A phenylalanine in a loop, just after a lysine and a proline, is the most distinctive residue of this site on a response regulator from Aggregatilinea. Beside it runs a helix carrying leucines and arginines. The binder was a helical minibinder of 64 residues. Every structure and binding outcome here was computed, and nothing was measured.

Target sequence: MLKVERMATILIIEDELVLQRTLRRLLELEGHIVIAADNGIHGVKAAQEHKPDLIFCDIRMPALDGYGTLARLQQSQATASIPFVFMTAKASRTDIEQGLSLGIDNYLTKPFEASELLTIVNDKLYPG

Starting binder, the first baseline: MDEEEEEWERLFAKKMESFAELLAKAAKRGGKMTEEEKEEYIRFILTANLYEEVQKREEEEEEQ

Here is the predicted structure of the unmutated complex.
């Protein structure tokens, strides 16, 4: 195989278990270490403990949604710089404006393909 | 590990059944879905597409 990819630690914050495990398996097949959290509160804790290289987070979650999760991560310098990507059913102008006000420049609009996910992973982990 | 994969497959099968029920309920209402149901529809489509891609990739690795 001529393709060379570096192992990274990726955090998936997704409350729907089937999708969460499916995303995990896809990323593990690409050689990454995956940490999963089933809500935003657990996601913040996992980011603080594991310092992942990249975070994917669903916007719509019960209790602490994706925006609340991001806001908490931005309160600590240790986690504020971790690349963060929202997964959203719709990239409305309101959602984009809200994300931009929080400094987010990448969204995955559902339904997305595996290739779209993996392209963002590479772009965020190996910029340049 | 095999047990986690079997549980994942069982959960996906249950999700397919729930999706079929969502479609049947929408059909009784003339195809109308609430915003919440539309979001679940989209989430299922995403999950199913990714699940099939993972299965395909896992089979390719086993054949090597």
């Amino acid at each position: 195989m001529l393709k060379v990819e570096r192992m990274a630690t990726i955090l998936i914050i997704e409350d729907e278990l089937v999708l969460q495990r499916t995303l995990r398996r896809l990323l593990e097949l690409e050689g990454h270490i995956v940490i999963a959290a089933d809500n935003g509160i657990h996601g913040v804790k996992a980011a603080q403990e594991h310092k992942p290289d990249l975070i994917f987070c669903d916007i719509r979650m019960p209790a602490l949604d994706g925006y609340g999760t991001l806001a908490r991560l931005q309160q600590s310098q240790a986690t504020a710089s971790i690349p963060f990507v929202f997964m959203t059913a719709k990239a409305s102008r309101t959602d984009i404006e809200q994300g931009l006000s929080l400094g987010i420049d990448n969204y995955l609009t559902k339904p997305f393909e595996a290739s779209e996910l993996l392209t963002i992973v590479n772009d965020k982990l190996y910029p340049g | 590990m095999d047990e986690e994969e079997e549980e994942w497959e069982r959960l996906f099968a249950k999700k397919m059944e729930s999706f079929a029920e969502l479609l049947a309920k929408a059909a009784k209402r003339g195809g109308k879905m609430t915003e919440e149901e539309k979001e679940e529809y989209i989430r299922f489509i995403l999950t199913a597409n990714l699940y099939e891609e993972v299965q395909k990739r896992e089979e390719e690795e086993e054949e090597q």

## Mutant 1: positions 50, 57 and 61

Tyrosine in place of Leu50, asparagine in place of Arg57 and aspartate in place of Glu61 were strongly disfavored by the calculation. No reliable pose emerged. Leu50 had sat against target Leu23, Phe112 and Ala114, and Arg57 had paired with target Glu30. Crowding that hydrophobic patch or losing the pair could have been responsible.

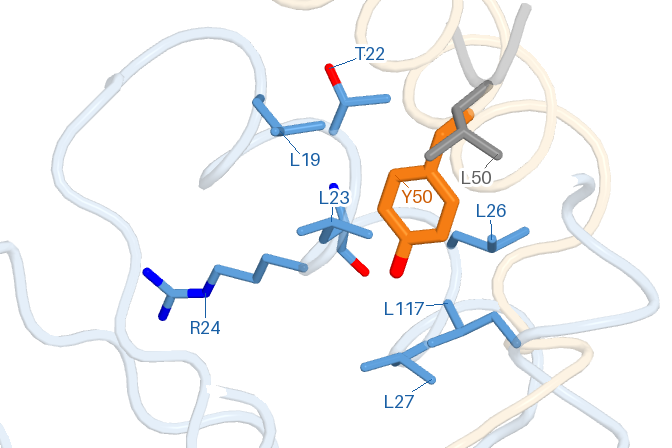
Tyrosine (new, orange) in place of Leu50 (old, gray), overlaid on the earlier pose near target Leu23, Leu26 and Leu117 (blue). Throughout, dashed lines are the polar contacts of just the one model drawn; the text counts only contacts that most of the models share.

## Mutant 2: positions 8, 15 and 39

Lysine in place of Trp8, arginine in place of Lys15 and aspartate in place of Glu39 were predicted to weaken binding greatly. Trp8 had covered target Arg21, Thr22 and Arg25, hydrogen bonding to the threonine, whereas lysine only grazed target Arg25. The other swaps kept their salt bridges, making the lost ring the likeliest cause.

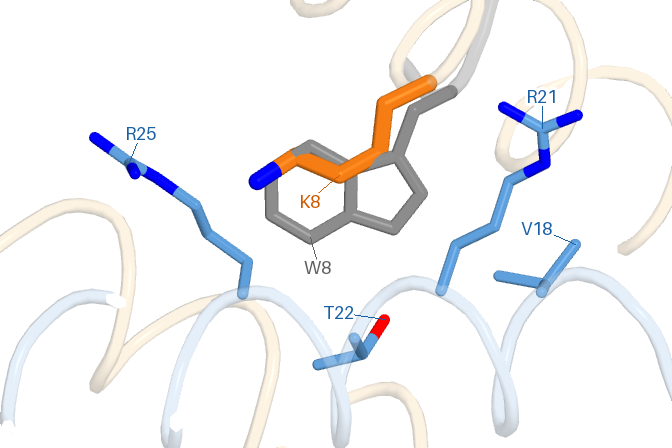
Lysine in place of Trp8, with target Arg21, Thr22 and Arg25.

## Mutant 3: position 43

Threonine in place of Arg43 outperformed the baseline in silico and was carried forward. Arginine had leaned on target Glu16 but brought positive charge close to target Lys110. Threonine touched both only lightly, so relief of repulsion probably explained the gain.

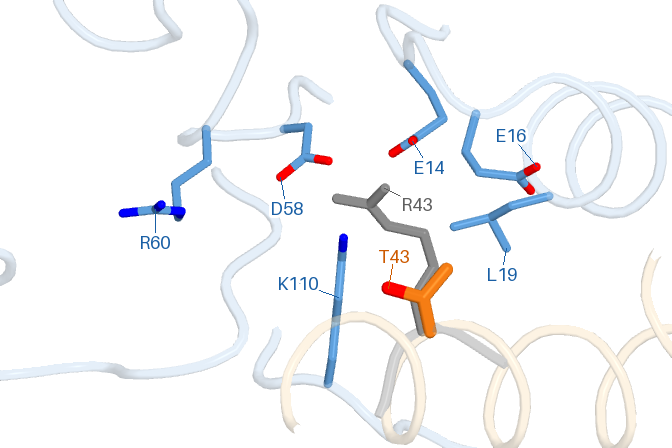
Threonine in place of Arg43, with target Glu16, Leu19 and Lys110.

## Mutant 4: positions 45 and 46

With arginine in place of Ile45 and tyrosine in place of Leu46, the binder was much less likely to bind, by the model. Arginine found no stable partner. Tyrosine hydrogen bonded to target Lys110 but gave up leucine's contact with target Phe112. Binder Glu39 and Ile42 also lost contacts, suggesting that the added bulk displaced the helix.

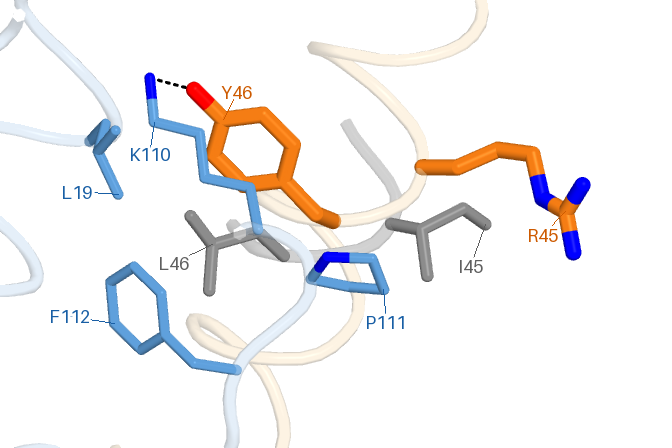
Tyrosine in place of Leu46 and arginine in place of Ile45, with target Lys110, Pro111 and Phe112.

## Mutant 5: positions 11, 39 and 46

Alanine in place of Leu11, lysine in place of Glu39 and alanine in place of Leu46 were predicted to be deleterious. Ala11 no longer reached target Leu17 and Arg21, and Ala46 retained only target Pro111. The charge reversal at 39 traded a salt bridge with target Arg60 for a hydrogen bond to its backbone. Any of these losses might have mattered.

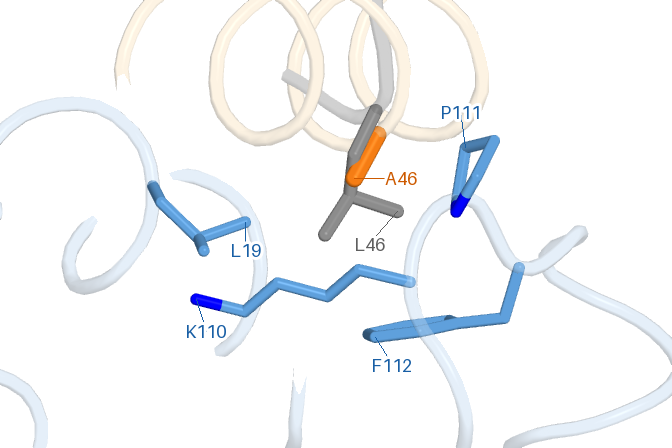
Alanine in place of Leu46, with target Leu19, Lys110, Pro111 and Phe112.

## Mutant 6: position 11

Alone, alanine in place of Leu11 was predicted to be neutral, and the baseline stayed. The contacts with target Leu17 and Arg21 again disappeared, so they seemed dispensable. That pointed to positions 39 and 46 in the previous mutant.

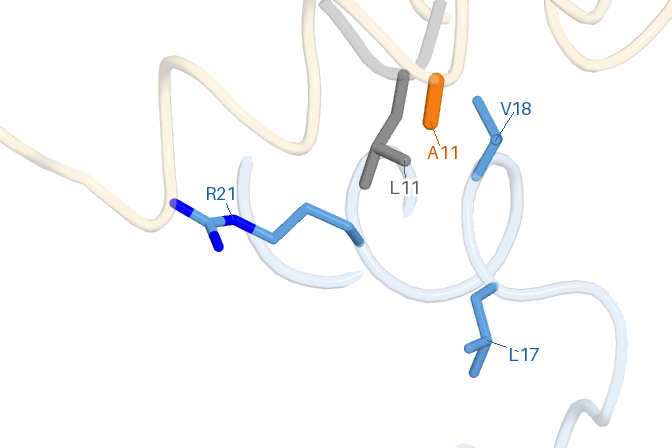
Alanine in place of Leu11, with target Leu17, Val18 and Arg21.

## Mutant 7: positions 4, 46 and 58

The calculation favored aspartate in place of Glu4, alanine in place of Leu46 and tyrosine in place of Glu58, and all three entered the baseline. Asp4 made a backbone hydrogen bond with target Arg25. Tyr58 replaced a salt bridge to that arginine with a hydrogen bond and kept touching target Leu29.

Ala46 still met target Pro111 and Phe112, while binder Thr43 and Asn49 gained hydrogen bonds to target Lys110 and the Phe112 backbone. A smaller side chain may have let the helix settle against the loop, though no swap was isolated. In hindsight, Lys39 became the main suspect in mutant 5.

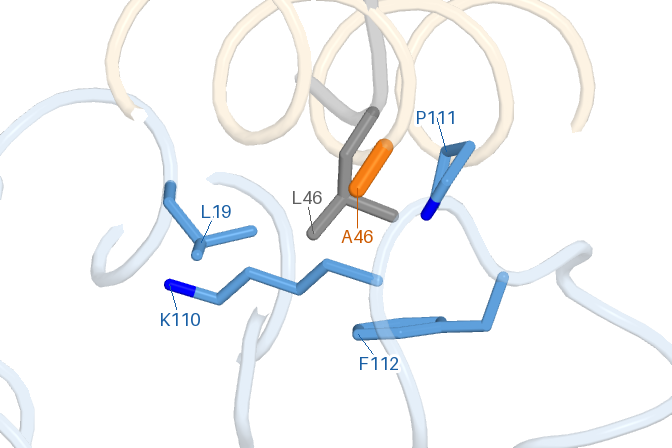
Alanine in place of Leu46, with target Leu19, Lys110, Pro111 and Phe112.

## Mutant 8: positions 2, 49 and 50

Serine in place of Asp2, isoleucine in place of Asn49 and histidine in place of Leu50 underperformed badly in silico. The model could not place the binder with confidence. Isoleucine's side chain could not supply the hydrogen bond to the target Phe112 backbone, and histidine offered a polar ring to a greasy patch. Both were plausible causes, more so than peripheral position 2.

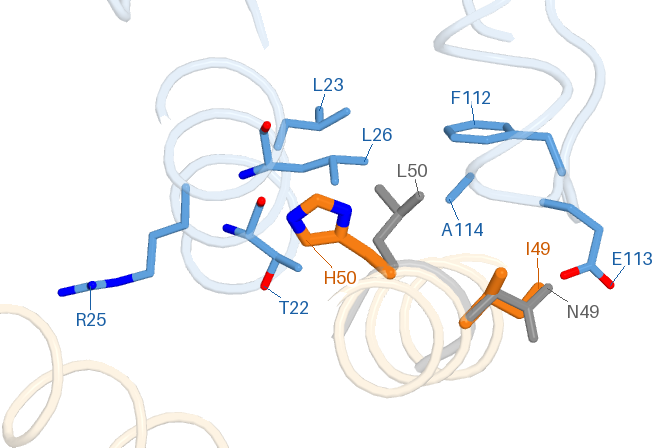
Histidine in place of Leu50 and isoleucine in place of Asn49, overlaid on the earlier pose near target Leu23, Phe112 and Glu113.

## Mutant 9: positions 45, 46 and 54

Valine in place of Ile45, leucine in place of Ala46 and leucine in place of Val54 were predicted to weaken binding. Val45 kept its contact with target Pro111, but Leu54 lost target Leu29. Leu46 regained target Leu19 and Lys110, yet the hydrogen bond from binder Thr43 vanished. The larger residues may have held the helix away.

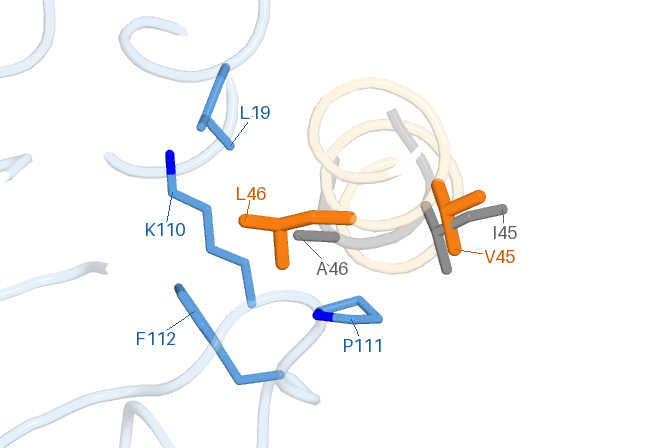
Leucine in place of Ala46 and valine in place of Ile45, with target Leu19, Lys110 and Pro111.

## Mutant 10: position 45

Lysine in place of Ile45 made little difference in silico and was not kept. Its hydrocarbon stem could apparently rest on target Pro111 as isoleucine had, although binder Glu7 and Glu39 lost salt bridges.

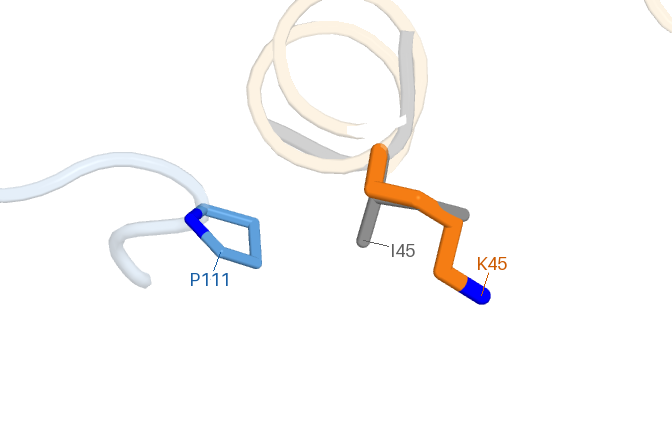
Lysine in place of Ile45, with target Pro111.

## Mutant 11: positions 20 and 42

Leucine in place of Ala20 and phenylalanine in place of Ile42 were predicted to be beneficial, giving a new baseline. Phe42 lay against target Lys110 and Pro111, dropping isoleucine's contact with target Ala89, and binder Glu39 gained a salt bridge to that lysine. A flat ring plausibly suited the proline and the lysine stem. Position 20 had no lasting target contact either way, but could have helped the binder's fold.

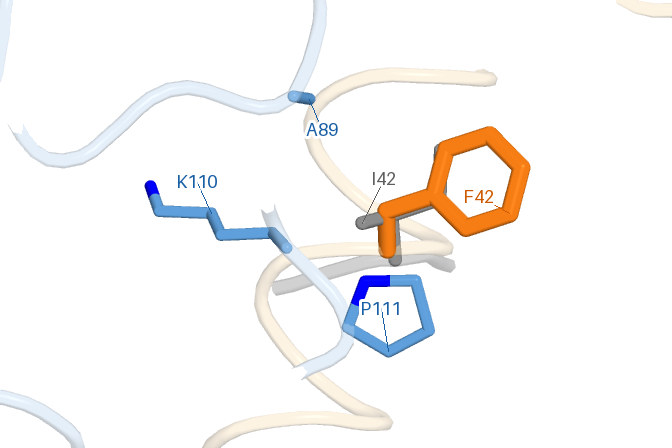
Phenylalanine in place of Ile42, with target Ala89, Lys110 and Pro111.

## Mutant 12: positions 4, 45 and 50

Glutamate in place of Asp4, tryptophan in place of Ile45 and methionine in place of Leu50 were disfavored by the calculation. Glu4 lost aspartate's salt bridge with target Arg25, and Trp45 found nothing beyond target Pro111. Met50 spread to target Thr22 and Glu113 but left target Leu117, perhaps fitting the hydrophobic patch less snugly.

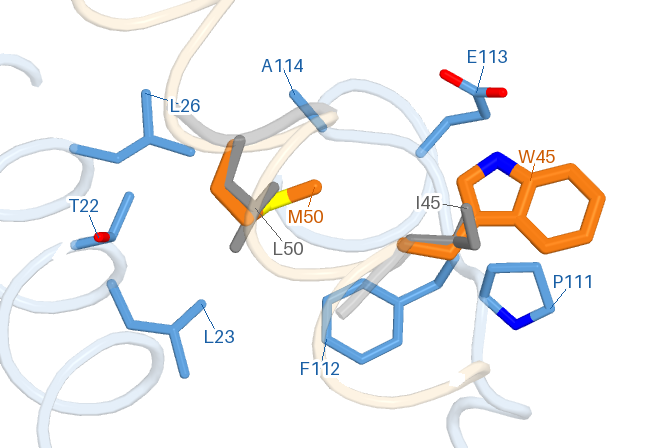
Methionine in place of Leu50 and tryptophan in place of Ile45, with target Leu23, Pro111 and Phe112.

## Mutant 13: position 5

For aspartate in place of Glu5, the prediction was essentially unchanged, as was the baseline. Asp5 formed a salt bridge with target Arg25 while binder Asp4 lost its own, so the arginine seemed merely to change partners.

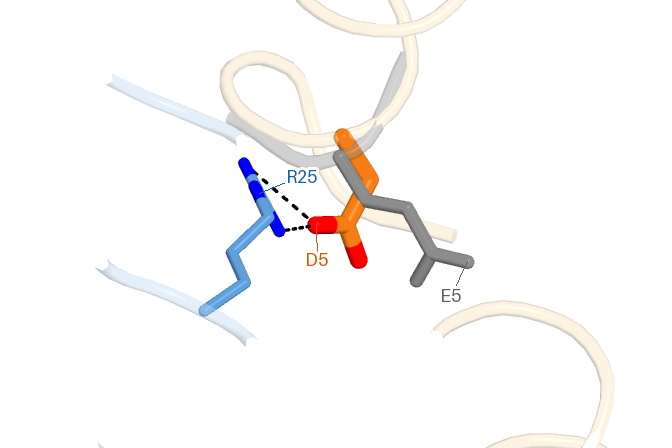
Aspartate in place of Glu5, with target Arg25.

## Mutant 14: positions 8, 15 and 42

Aspartate in place of Trp8, histidine in place of Lys15 and tryptophan in place of Phe42 left the binder less likely to bind, by the model. Asp8 paired with target Arg21 and Arg25 but gave up the ring's broad contact. His15 reduced a salt bridge with target Glu16 to a hydrogen bond, and Trp42 added target Ala89. Charge pairing apparently did not make up for the losses.

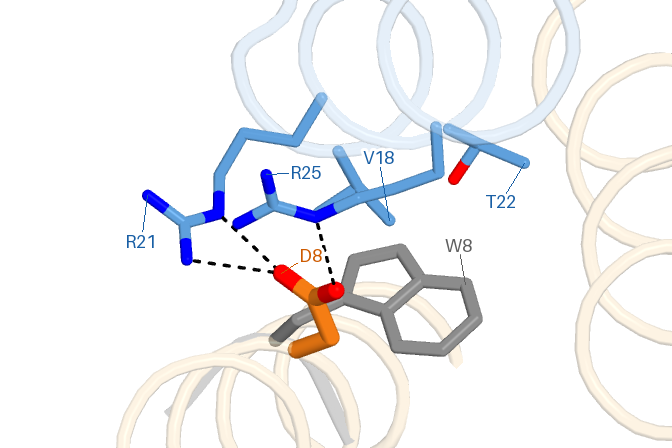
Aspartate in place of Trp8, with target Arg21, Thr22 and Arg25.

## Mutant 15: position 38

Glutamate in place of Lys38 was predicted to be neutral and was not adopted. A previously unengaged position gained a salt bridge with target Lys90, but such pairs at the rim often yield little because water competes for both charges.

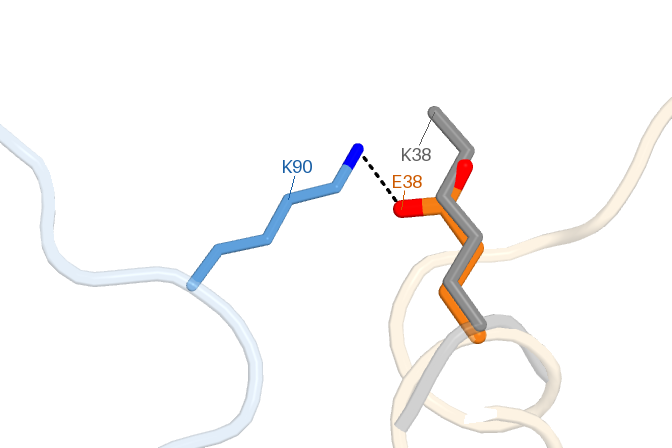
Glutamate in place of Lys38, with target Lys90.

## Mutant 16: positions 43 and 46

The calculation strongly disfavored glutamine in place of Thr43 together with asparagine in place of Ala46. Gln43 kept the hydrogen bond to target Lys110, and Asn46 added one to the target Phe112 backbone. However, binder Glu39, Phe42 and position 46 all lost their hold on that lysine, suggesting that the larger polar residues disturbed a close fit.

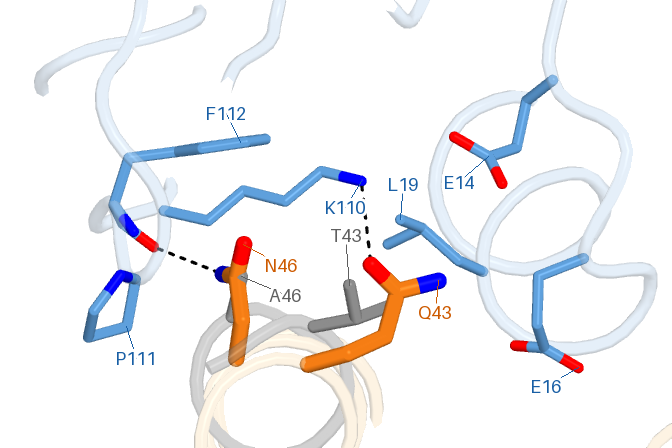
Asparagine in place of Ala46 and glutamine in place of Thr43, with target Lys110, Pro111 and Phe112.

## Mutant 17: positions 5, 15 and 47

Lysine in place of Glu5, aspartate in place of Lys15 and serine in place of Thr47 performed about like the baseline in silico, and none was kept. Lys5 still touched target Arg25, Asp15 faced the like charge of target Glu16, and Ser47 only brushed target Val18 and Leu19, where threonine had rested. These contacts did not explain the tolerance.

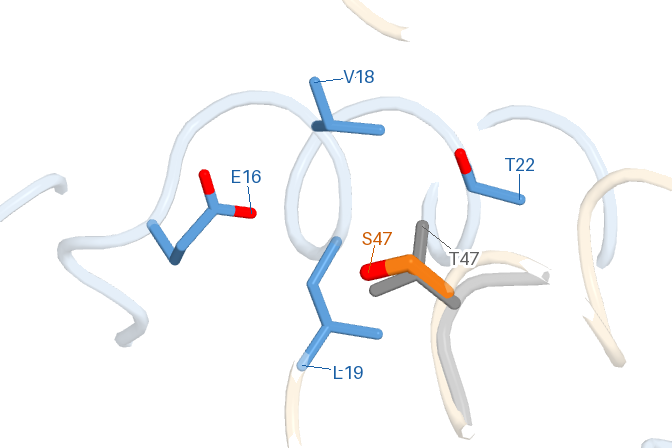
Serine in place of Thr47, with target Glu16, Val18 and Leu19.

## Mutant 18: positions 43, 51 and 61

Aspartate in place of Thr43, glutamine in place of Tyr51 and aspartate in place of Glu61 were predicted to be highly deleterious. Asp43 formed a salt bridge with target Lys110 but sat near target Glu14 and Asp58, where repulsion may have outweighed it. Gln51 hydrogen bonded to target Arg25 while binder Asp4 lost its bridge there, and Asp61 lost a faint contact with target Leu29.

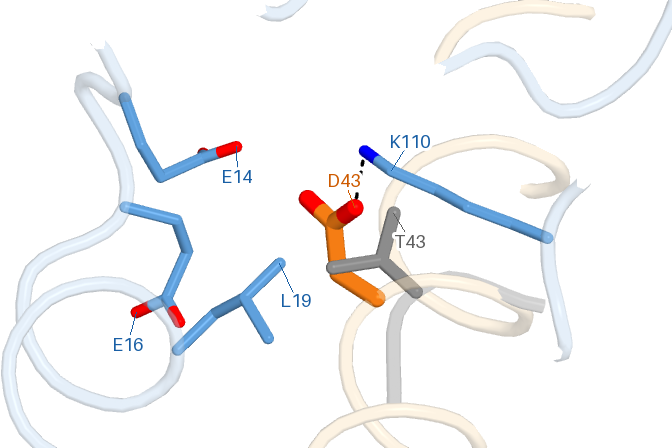
Aspartate in place of Thr43, with target Glu14, Glu16 and Lys110.

## What the target wants

The best design was mutant 11, predicted to bind far better than the start and with a confidently modelled interface. It carried Asp4, Leu20, Phe42, Thr43, Ala46 and Tyr58.

Final binder: MDEDEEEWERLFAKKMESFLELLAKAAKRGGKMTEEEKEEYFTFIATANLYEEVQKRYEEEEEQ

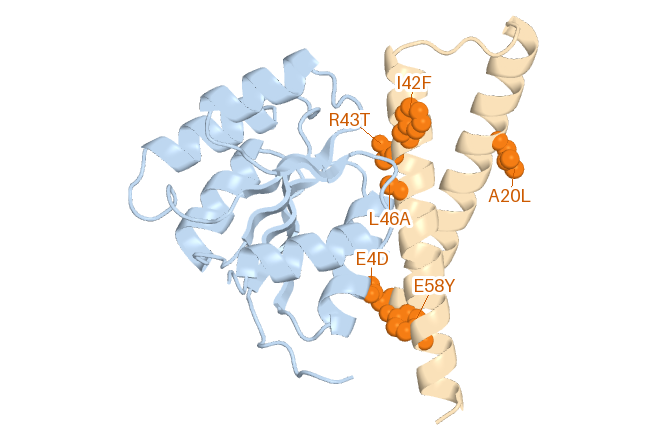
The final complex, with the target pale blue, the binder pale orange and the side chains changed from the start as orange spheres.

The predictions favored two hydrophobic anchors: binder Leu50 against target Leu23, Phe112, Ala114 and Leu117, and binder Trp8 across target Arg21, Thr22 and Arg25. Every mutant replacing either fared worse, though always with other swaps present.

Along the target's Lys110 to Phe112 loop, the favored binder had an acid at 39, phenylalanine at 42, small residues at 43 and 46, and asparagine at 49 to meet the backbone. Only Thr43 showed a gain in isolation, and a small neutral residue seemed to suit its mix of neighboring charges. Binder Asp4, Val54 and Tyr58 surrounded target Arg25, while binder positions 5, 11, 15, 38, 45 and 47 tolerated some change.

The calculations argued against charge at binder position 43, rings at 50, bulk at 46, and giving up the tryptophan at 8. Extra salt bridges at the rim brought no predicted gain on their own.